Mutating an antibody Fv against a DUF4332 protein

The target, a DUF4332 domain-containing protein from Pseudoalteromonas, has this sequence: MRCPEIDDLEFSERGKLAVKEIRRIKEINQWLSATITVGTFANIFAGNGIIKSHYNLTQTDFDAFSTALKSSPSIARKTIETISGLQAIKAKTSKERQFWKAVYNGCEAAK

The starting antibody Fv is: VH: QVQLVQSGAEVRKPGASVKVSCKASGDTSTYSYDSWVRQAPGQGLEWMGGIIPFSGKANYAQAFQGRVTITANESTSTAYMELSSLRSEDTAIYYCARLSYNIFALAYWGAGTLVTVSS VL: DIQMTQSPSTLSASIGDRVTITCRASEGIYFNLAWYQQKPGKAPKLLIYKASSLQSGAPSRFSGSGSGTDFTLTISSLQPDDFATYYCQQIHDDPLTFGGGTKLEIK

This is the structural model for those sequences.
Amino acid sequence: MRCPEIDDLEFSERGKLAVKEIRRIKEINQWLSATITVGTFANIFAGNGIIKSHYNLTQTDFDAFSTALKSSPSIARKTIETISGLQAIKAKTSKERQFWKAVYNGCEAAK
Amino acid sequence: QVQLVQSGAEVRKPGASVKVSCKASGDTSTYSYDSWVRQAPGQGLEWMGGIIPFSGKANYAQAFQGRVTITANESTSTAYMELSSLRSEDTAIYYCARLSYNIFALAYWGAGTLVTVSS
Amino acid sequence: DIQMTQSPSTLSASIGDRVTITCRASEGIYFNLAWYQQKPGKAPKLLIYKASSLQSGAPSRFSGSGSGTDFTLTISSLQPDDFATYYCQQIHDDPLTFGGGTKLEIK
């Protein structure tokens, strides 16, 4: 299981739109909010707040996200996997690429 | 309001292949998942597989692995299911169904395509 | 693969009856279950999603319950329009397997 720690992550504009799409998928937002109440992934995917803030991603944050995915339906996990895979390919900074790859790998591991 | 329109009924001989299309209209979502479900006469529903059109990634039920190919043309909003090495047991109605991302269930169904396999 | 066992396979009931149909998963699927209604010659129609949430446009006499492995669909007071075949489907893991169906017939 690979999850690099990422200091000072800032999303590209394309990355911010992808985060907003994930937040709008009702089932994802609902069970993430019920499972992850604090930490970086809660602030990114389960919140309604501004996305432009800088983030620090730890292994603990990623482990909590992966655990929350286990209760989700397979198509929800595949949808996040698809969005994150595309963003990892298109990422122009190393930090954003690492973030989207970690999300992608988390969706695969949750199966 | 999504409508799924399937291609017309097909008659085939054993050993042949058939390809059924499913065109979606009215869907403004960026992401979709299209499933294929069959129902033989007097039988229940059998999930065959599905595809994420955006990625082209398909998944198949084990019973159909190696005989079914599911593809999508994102630009025409059309999914396809091709079943090869047909047998008389493959006589069935083949449905396409689209998963609704708001609820993660098959909310939209085509009317079905009858495929008849006979000598 | 997750097997879905649905019972009974056939059920005879009268208008006004309370009807219960069950669906059992071979392993835990949390709440990742849908119910469909199918009338002869028609495509299935979504009735319940997420085990207990009623689909828009479905009559309020339909309800779903359960989690994990044991699920039920209930019709509180059977109406003429409810005579159909009902299927459960799990959407937790591929393949997205259906139950065997329950044919609800007029007594």

The site is mostly helical and spans target residues 21 to 31 and 71 to 86. The heavy chain covers Ile75, Thr79, Thr82, Ile83 and Leu86, while the light chain meets Glu27, Ser71 to Ser74, Arg77 and Lys78. Numbering is sequential along each chain. All structures and binding effects come from scored computer models, with nothing measured. Each design is built on the baseline, the best so far, and compared with it.

The first design combines heavy-chain Tyr31Ile and Asn102Ser with light-chain Tyr30Arg and His92Tyr. Tyr31 rests on the target's Glu21 and Ile83, Asn102 grazes Lys26 and Glu27, Tyr30 lies against Ser71, and His92 hydrogen-bonds to Ser72, Ser74 and Arg77. The modelled interaction gets stronger, and this becomes the baseline. Ile31 keeps the Ile83 contact, Arg30 and Tyr92 both hydrogen-bond to Ser71, and Tyr92 lies against Pro73 while retaining the backbone bond to Ser74. A better grip on this stretch may explain the gain, though no single mutation can be credited.

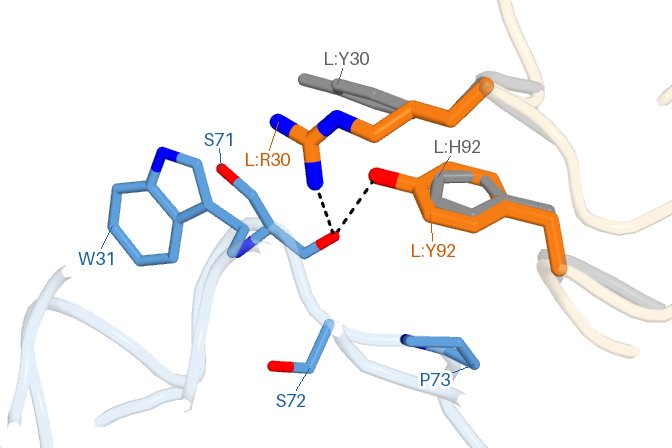
Light-chain His92Tyr and Tyr30Arg near target Ser71 and Pro73, the old binder overlaid on the new pose, with old side chains gray, new ones orange and target residues blue. The close-ups each come from a single predicted structure, whose polar contacts are dashed; the discussion ignores those that don't recur across predictions.

Heavy-chain Ser29Arg replaces a serine that hydrogen-bonds to the target's Arg24. The score is essentially unchanged, and the baseline stands. Arg29 brings like charges together, but light-chain Lys50 gains a salt bridge to Glu27, perhaps in compensation.

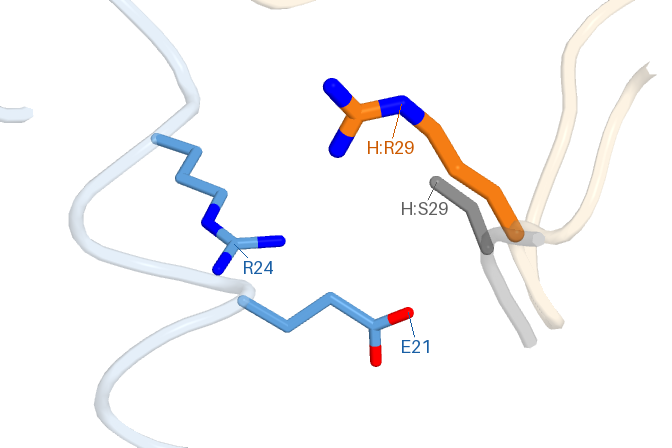
Heavy-chain Ser29Arg beside target Glu21 and Arg24.

Heavy-chain Phe54Leu alters a residue lying on the target's Thr82 and Leu86. This design is more likely to bind, by the model, and becomes the baseline. Leucine keeps both contacts, and the neighbouring Ser55 now reaches Thr82. The smaller aliphatic side chain probably lets the loop settle closer to the helix.

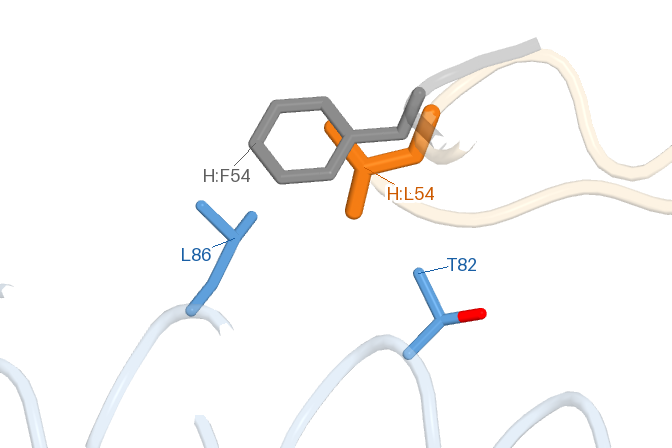
Heavy-chain Phe54Leu against target Thr82 and Leu86.

The next design has heavy-chain Ile31His, Ser55His and Lys57His with light-chain Ile91Trp. Ile31 now sits among the target's Thr79, Thr82 and Ile83, Ser55 touches Thr82, Lys57 has no steady partner, and Ile91 skims Pro73. The result is a large predicted loss, with no reliable pose. Histidine may be too polar for the isoleucine's patch, or the added bulk may crowd the interface.

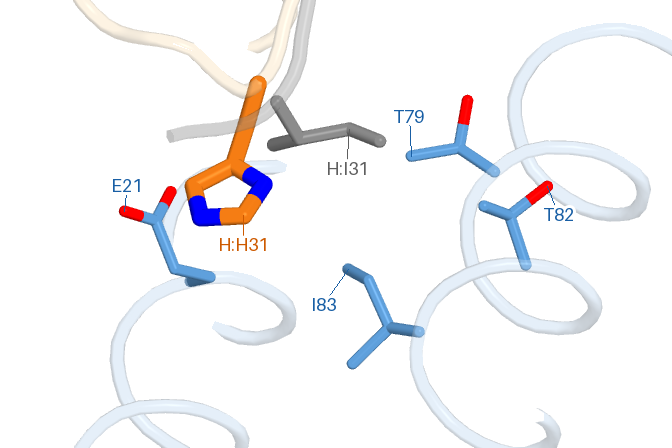
Heavy-chain Ile31His, overlaid on the baseline pose, near target Thr79, Thr82 and Ile83.

Heavy-chain Ser29Trp, Asn59Ala and Ser102Asp are joined by light-chain Leu96Pro. In the baseline, Ser29 hydrogen-bonds to the target's Glu21 and Arg24, Asn59 and Ser102 make only glancing contact, and Leu96 touches Ile75. The model rates the two designs about equal, so the baseline stays. Trp29 spreads over Glu21, Arg24 and Ile25, while Pro96 loses Ile75. New packing may offset the lost contacts.

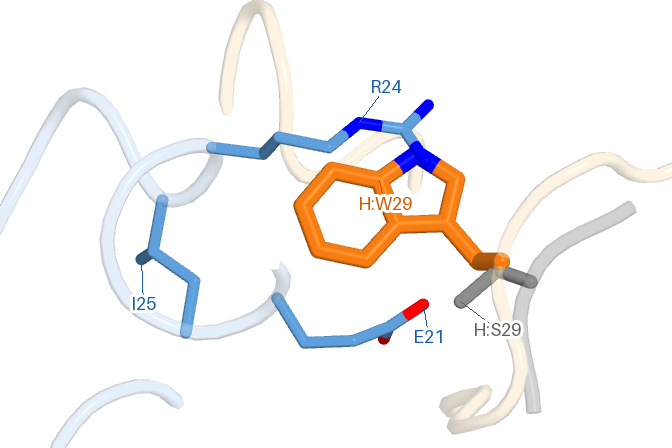
Heavy-chain Ser29Trp by target Glu21, Arg24 and Ile25.

Another design pairs heavy-chain Thr30Glu and Tyr33Val with light-chain Lys50Trp and Asp94Thr. Thr30 hydrogen-bonds to the target's Glu21, Tyr33 meets Ile75, and Lys50 meets Glu27. Asp94 hydrogen-bonds to Ser74, touches Ile75 and forms a salt bridge with Lys78. The design is far inferior by the score, and its placement is uncertain. Charge is a plausible cause, since an acid is introduced near Glu21 and the partners of Glu27 and Lys78 become neutral.

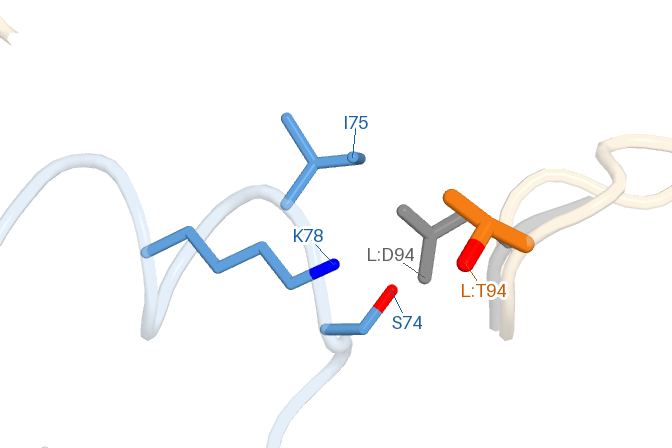
Light-chain Asp94Thr, overlaid on the baseline pose, near target Ser74, Ile75 and Lys78.

Heavy-chain Asn59Phe enlarges a residue that only brushes the target's Lys78. The modelled interaction gets weaker. The ring does lie against Lys78, so added contact is not enough. It may hem in a charged group that prefers water or an acidic partner.

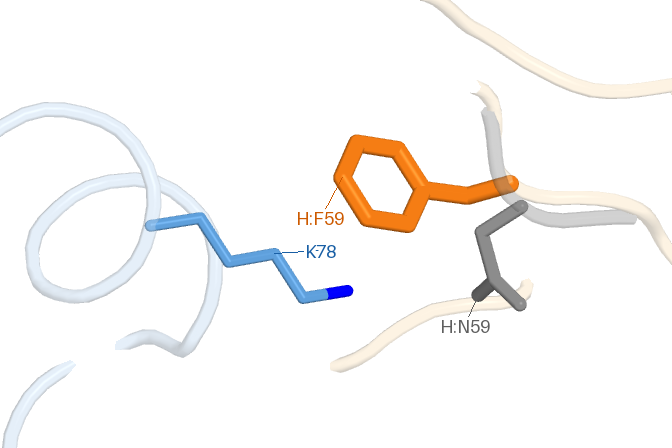
Heavy-chain Asn59Phe next to target Lys78.

Heavy-chain Leu99Ile comes with light-chain Arg30Ser, Tyr92Glu and Asp94Asn. Leu99 is in slight contact with the target's Ile75, Arg30 now leans on Trp31, Tyr92 holds Ser71, Pro73 and Ser74, and Asp94 pairs with Lys78. Binding is much less likely, by the model, which finds no dependable pose. Removing both the ring at Pro73 and the charge at Lys78 could loosen the light chain's hold.

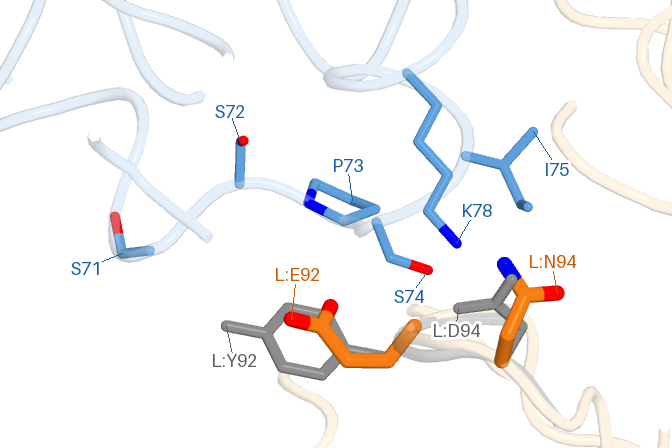
Light-chain Tyr92Glu and Asp94Asn, overlaid on the baseline pose, along target Ser71 to Ile75 and Lys78.

Next come heavy-chain Leu54Trp and Ser102Gln with light-chain Tyr92Lys and Asp93Arg. Leu54 covers the target's Thr82 and Leu86, Tyr92 covers Pro73, and Ser102 and Asp93 are peripheral. A steep predicted loss follows, and the complex cannot be modelled with confidence. Tryptophan may be too large at 54, and the new positive charges may be unwelcome near the target's Arg77 and Lys78.

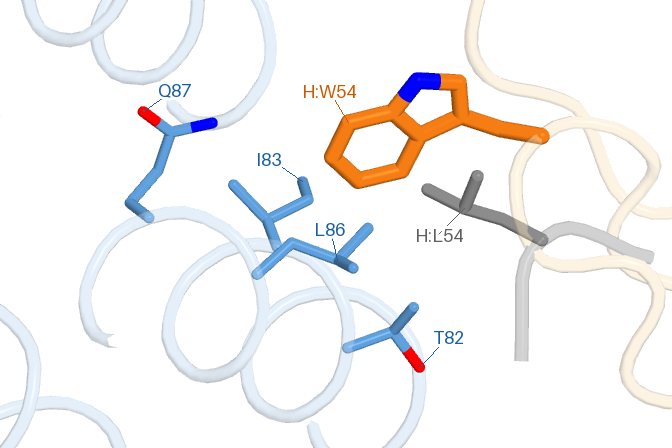
Heavy-chain Leu54Trp near target Thr82, Ile83, Leu86 and Gln87.

Heavy-chain Ile31Tyr and Leu54Phe restore starting residues, accompanied by heavy-chain Ile52Phe and light-chain Asp94Glu. The three outgoing heavy-chain residues all touch the target's Thr82, and Asp94 bridges Ser74 and Lys78. By the score, this design is inferior. Among the three rings, only Phe54 contacts Thr82, and Glu94 keeps the salt bridge but loses the bonds to Ser74. The longer side chains seem to fit less closely.

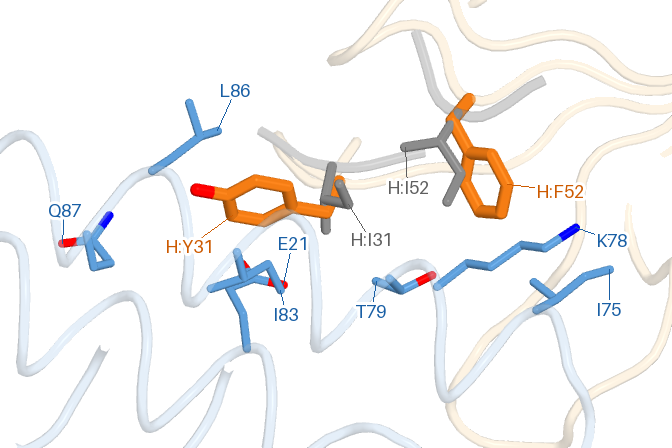
Heavy-chain Ile31Tyr and Ile52Phe with target residues including Glu21, Ile75, Lys78 and Ile83.

Heavy-chain Leu99Pro changes a CDR-H3 residue at the fringe of the target's Ile75. The modelled interaction gets much weaker. Pro99 actually makes fuller contact with Ile75, but heavy-chain Tyr101 moves from Ile25 to Arg24, and Ile31 loses Thr82. Proline restricts the backbone and lacks an amide hydrogen, so it probably distorts the loop.

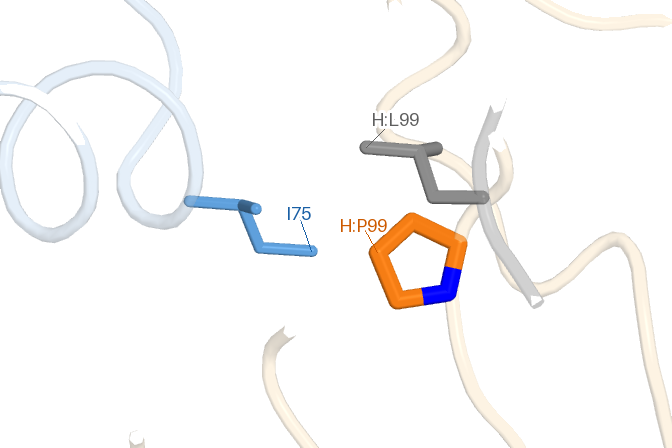
Heavy-chain Leu99Pro beside target Ile75.

Thr30Ser, Ile31Met, Tyr33Leu and Ser55His all fall in the heavy chain, at residues contacting the target's Glu21, Ile83, Ile75 and Thr82, respectively. The predicted loss is severe, and no trustworthy pose emerges. The first three largely preserve polarity, which suggests that shape matters, though His55 could equally be responsible.

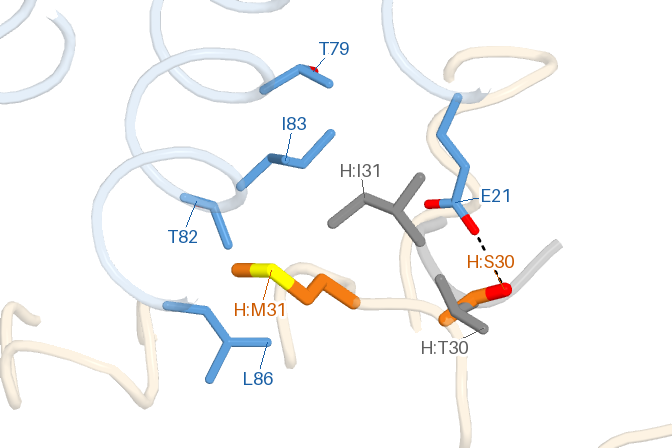
Heavy-chain Ile31Met and Thr30Ser, overlaid on the baseline pose, near target Glu21, Thr79, Thr82 and Ile83.

Heavy-chain Ile31Phe, Ser55Asp and Tyr101Arg are combined with light-chain Asp93Thr. Ile31 and Ser55 adjoin the target's Thr82, Tyr101 lies on Ile25 and Thr79 and hydrogen-bonds to the latter, and Asp93 grazes Ser74. The model finds this design far less likely to bind and cannot place it reliably. Charged groups at 55 and 101 may suit these uncharged partners poorly.

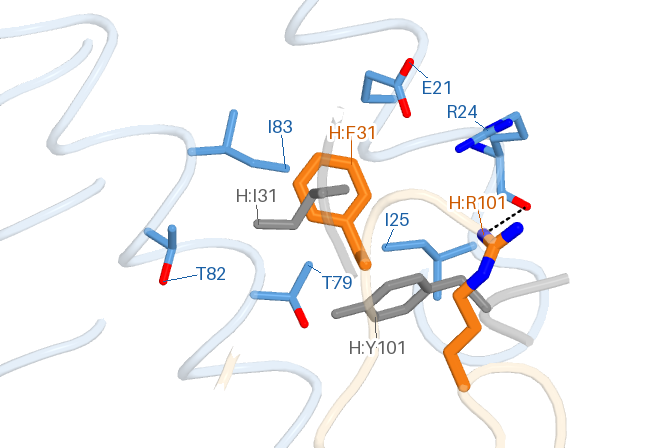
Heavy-chain Tyr101Arg and Ile31Phe, overlaid on the baseline pose, near target Arg24, Ile25, Thr79 and Ile83.

Another design joins heavy-chain Tyr33Glu, Tyr101Val and Ser102Arg to light-chain Asn32Tyr. Tyr33 touches the target's Ile75, Tyr101 spans Ile25 and Thr79, Ser102 skims Arg24 and Lys26, and Asn32 hydrogen-bonds to Glu27. The outcome is a predicted loss. The pose shifts: Glu33 forms a salt bridge with Lys78 and Tyr32 reaches Ile75, but Val101 gives up Ile25 and the Thr79 hydrogen bond. The new contacts apparently do not make up for the missing heavy-chain tyrosines.

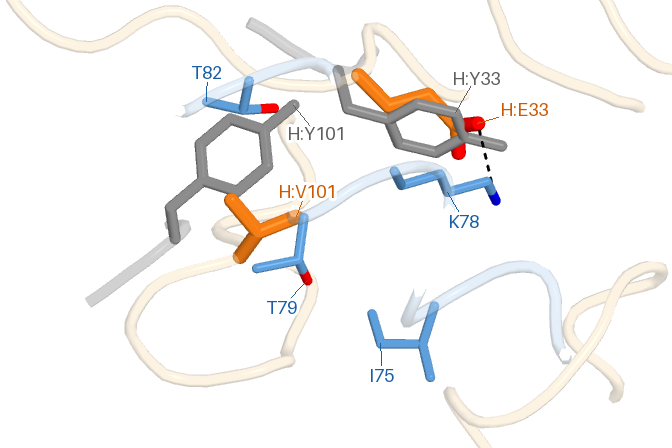
Heavy-chain Tyr101Val and Tyr33Glu near target Ile75, Lys78, Thr79 and Thr82, with the old binder overlaid on the new pose.

Heavy-chain Asn59Arg and Tyr101Leu accompany light-chain Tyr92Gln and Leu96Phe. The outgoing residues lie by the target's Lys78, Thr79, Pro73 and Ile75, respectively. The score marks the design as much inferior, with its pose unresolved. Losing two tyrosines that both pack and hydrogen-bond is a likely cause, and Arg59 may also repel Lys78.

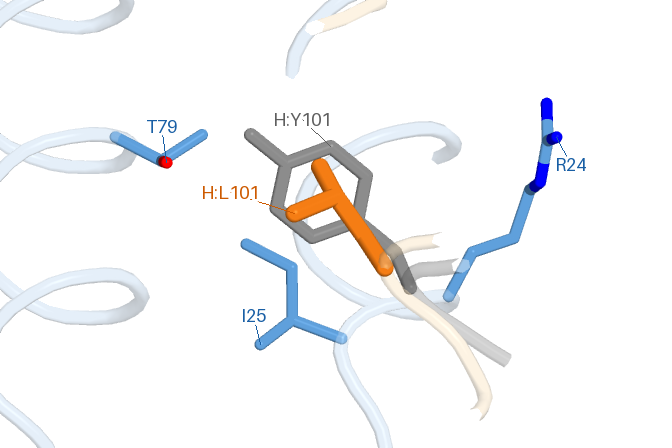
Heavy-chain Tyr101Leu near target Arg24, Ile25 and Thr79.

Heavy-chain Ser29Phe, Leu54Tyr and Ser55His are combined with light-chain Asp94Ser. Ser29 bonds to the target's Glu21 and Arg24, Leu54 and Ser55 share Thr82, and Asp94 engages Ser74 and Lys78. The modelled interaction weakens sharply. Phe29 and His55 keep their neighbours, but Tyr54 and heavy-chain Ile31 lose Thr82, and Ser94 retains only a backbone bond to Ser74. The missing salt bridge and looser helix packing probably both contribute.

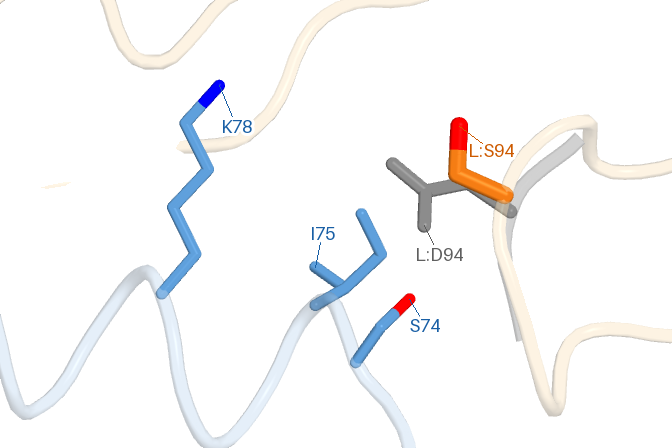
Light-chain Asp94Ser near target Ser74, Ile75 and Lys78.

The best design overall carries heavy-chain Tyr31Ile, Phe54Leu and Asn102Ser with light-chain Tyr30Arg and His92Tyr. It is far superior to the start by the score, and its interface is predicted with confidence. Its sequence is: VH: QVQLVQSGAEVRKPGASVKVSCKASGDTSTISYDSWVRQAPGQGLEWMGGIIPLSGKANYAQAFQGRVTITANESTSTAYMELSSLRSEDTAIYYCARLSYSIFALAYWGAGTLVTVSS VL: DIQMTQSPSTLSASIGDRVTITCRASEGIRFNLAWYQQKPGKAPKLLIYKASSLQSGAPSRFSGSGSGTDFTLTISSLQPDDFATYYCQQIYDDPLTFGGGTKLEIK

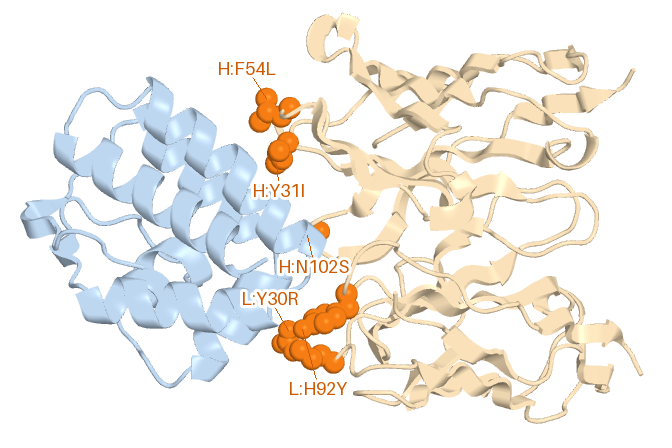
The whole final complex, with the target pale blue, the binder pale orange and side chains that differ from the start as orange spheres.

Against the target's Thr79, Thr82, Ile83 and Leu86, the predictions favor compact aliphatic side chains at heavy-chain 31, 52 and 54, with a small serine at 55. They favor tyrosines at heavy-chain 33 for Ile75, heavy-chain 101 for Ile25 and Thr79, and light-chain 92 for Ser71 and Pro73. Light-chain 94 appears to need aspartate, which reaches both Ser74 and Lys78. Most of these preferences are inferred from grouped mutations, and heavy-chain Phe104, which covers Glu27, Pro73 and Ala76, remains untested.

Heavy-chain 29 and 102 look more tolerant. The clearest things to avoid, each shown by a single mutation, are proline at heavy-chain 99 and phenylalanine at heavy-chain 54 or 59.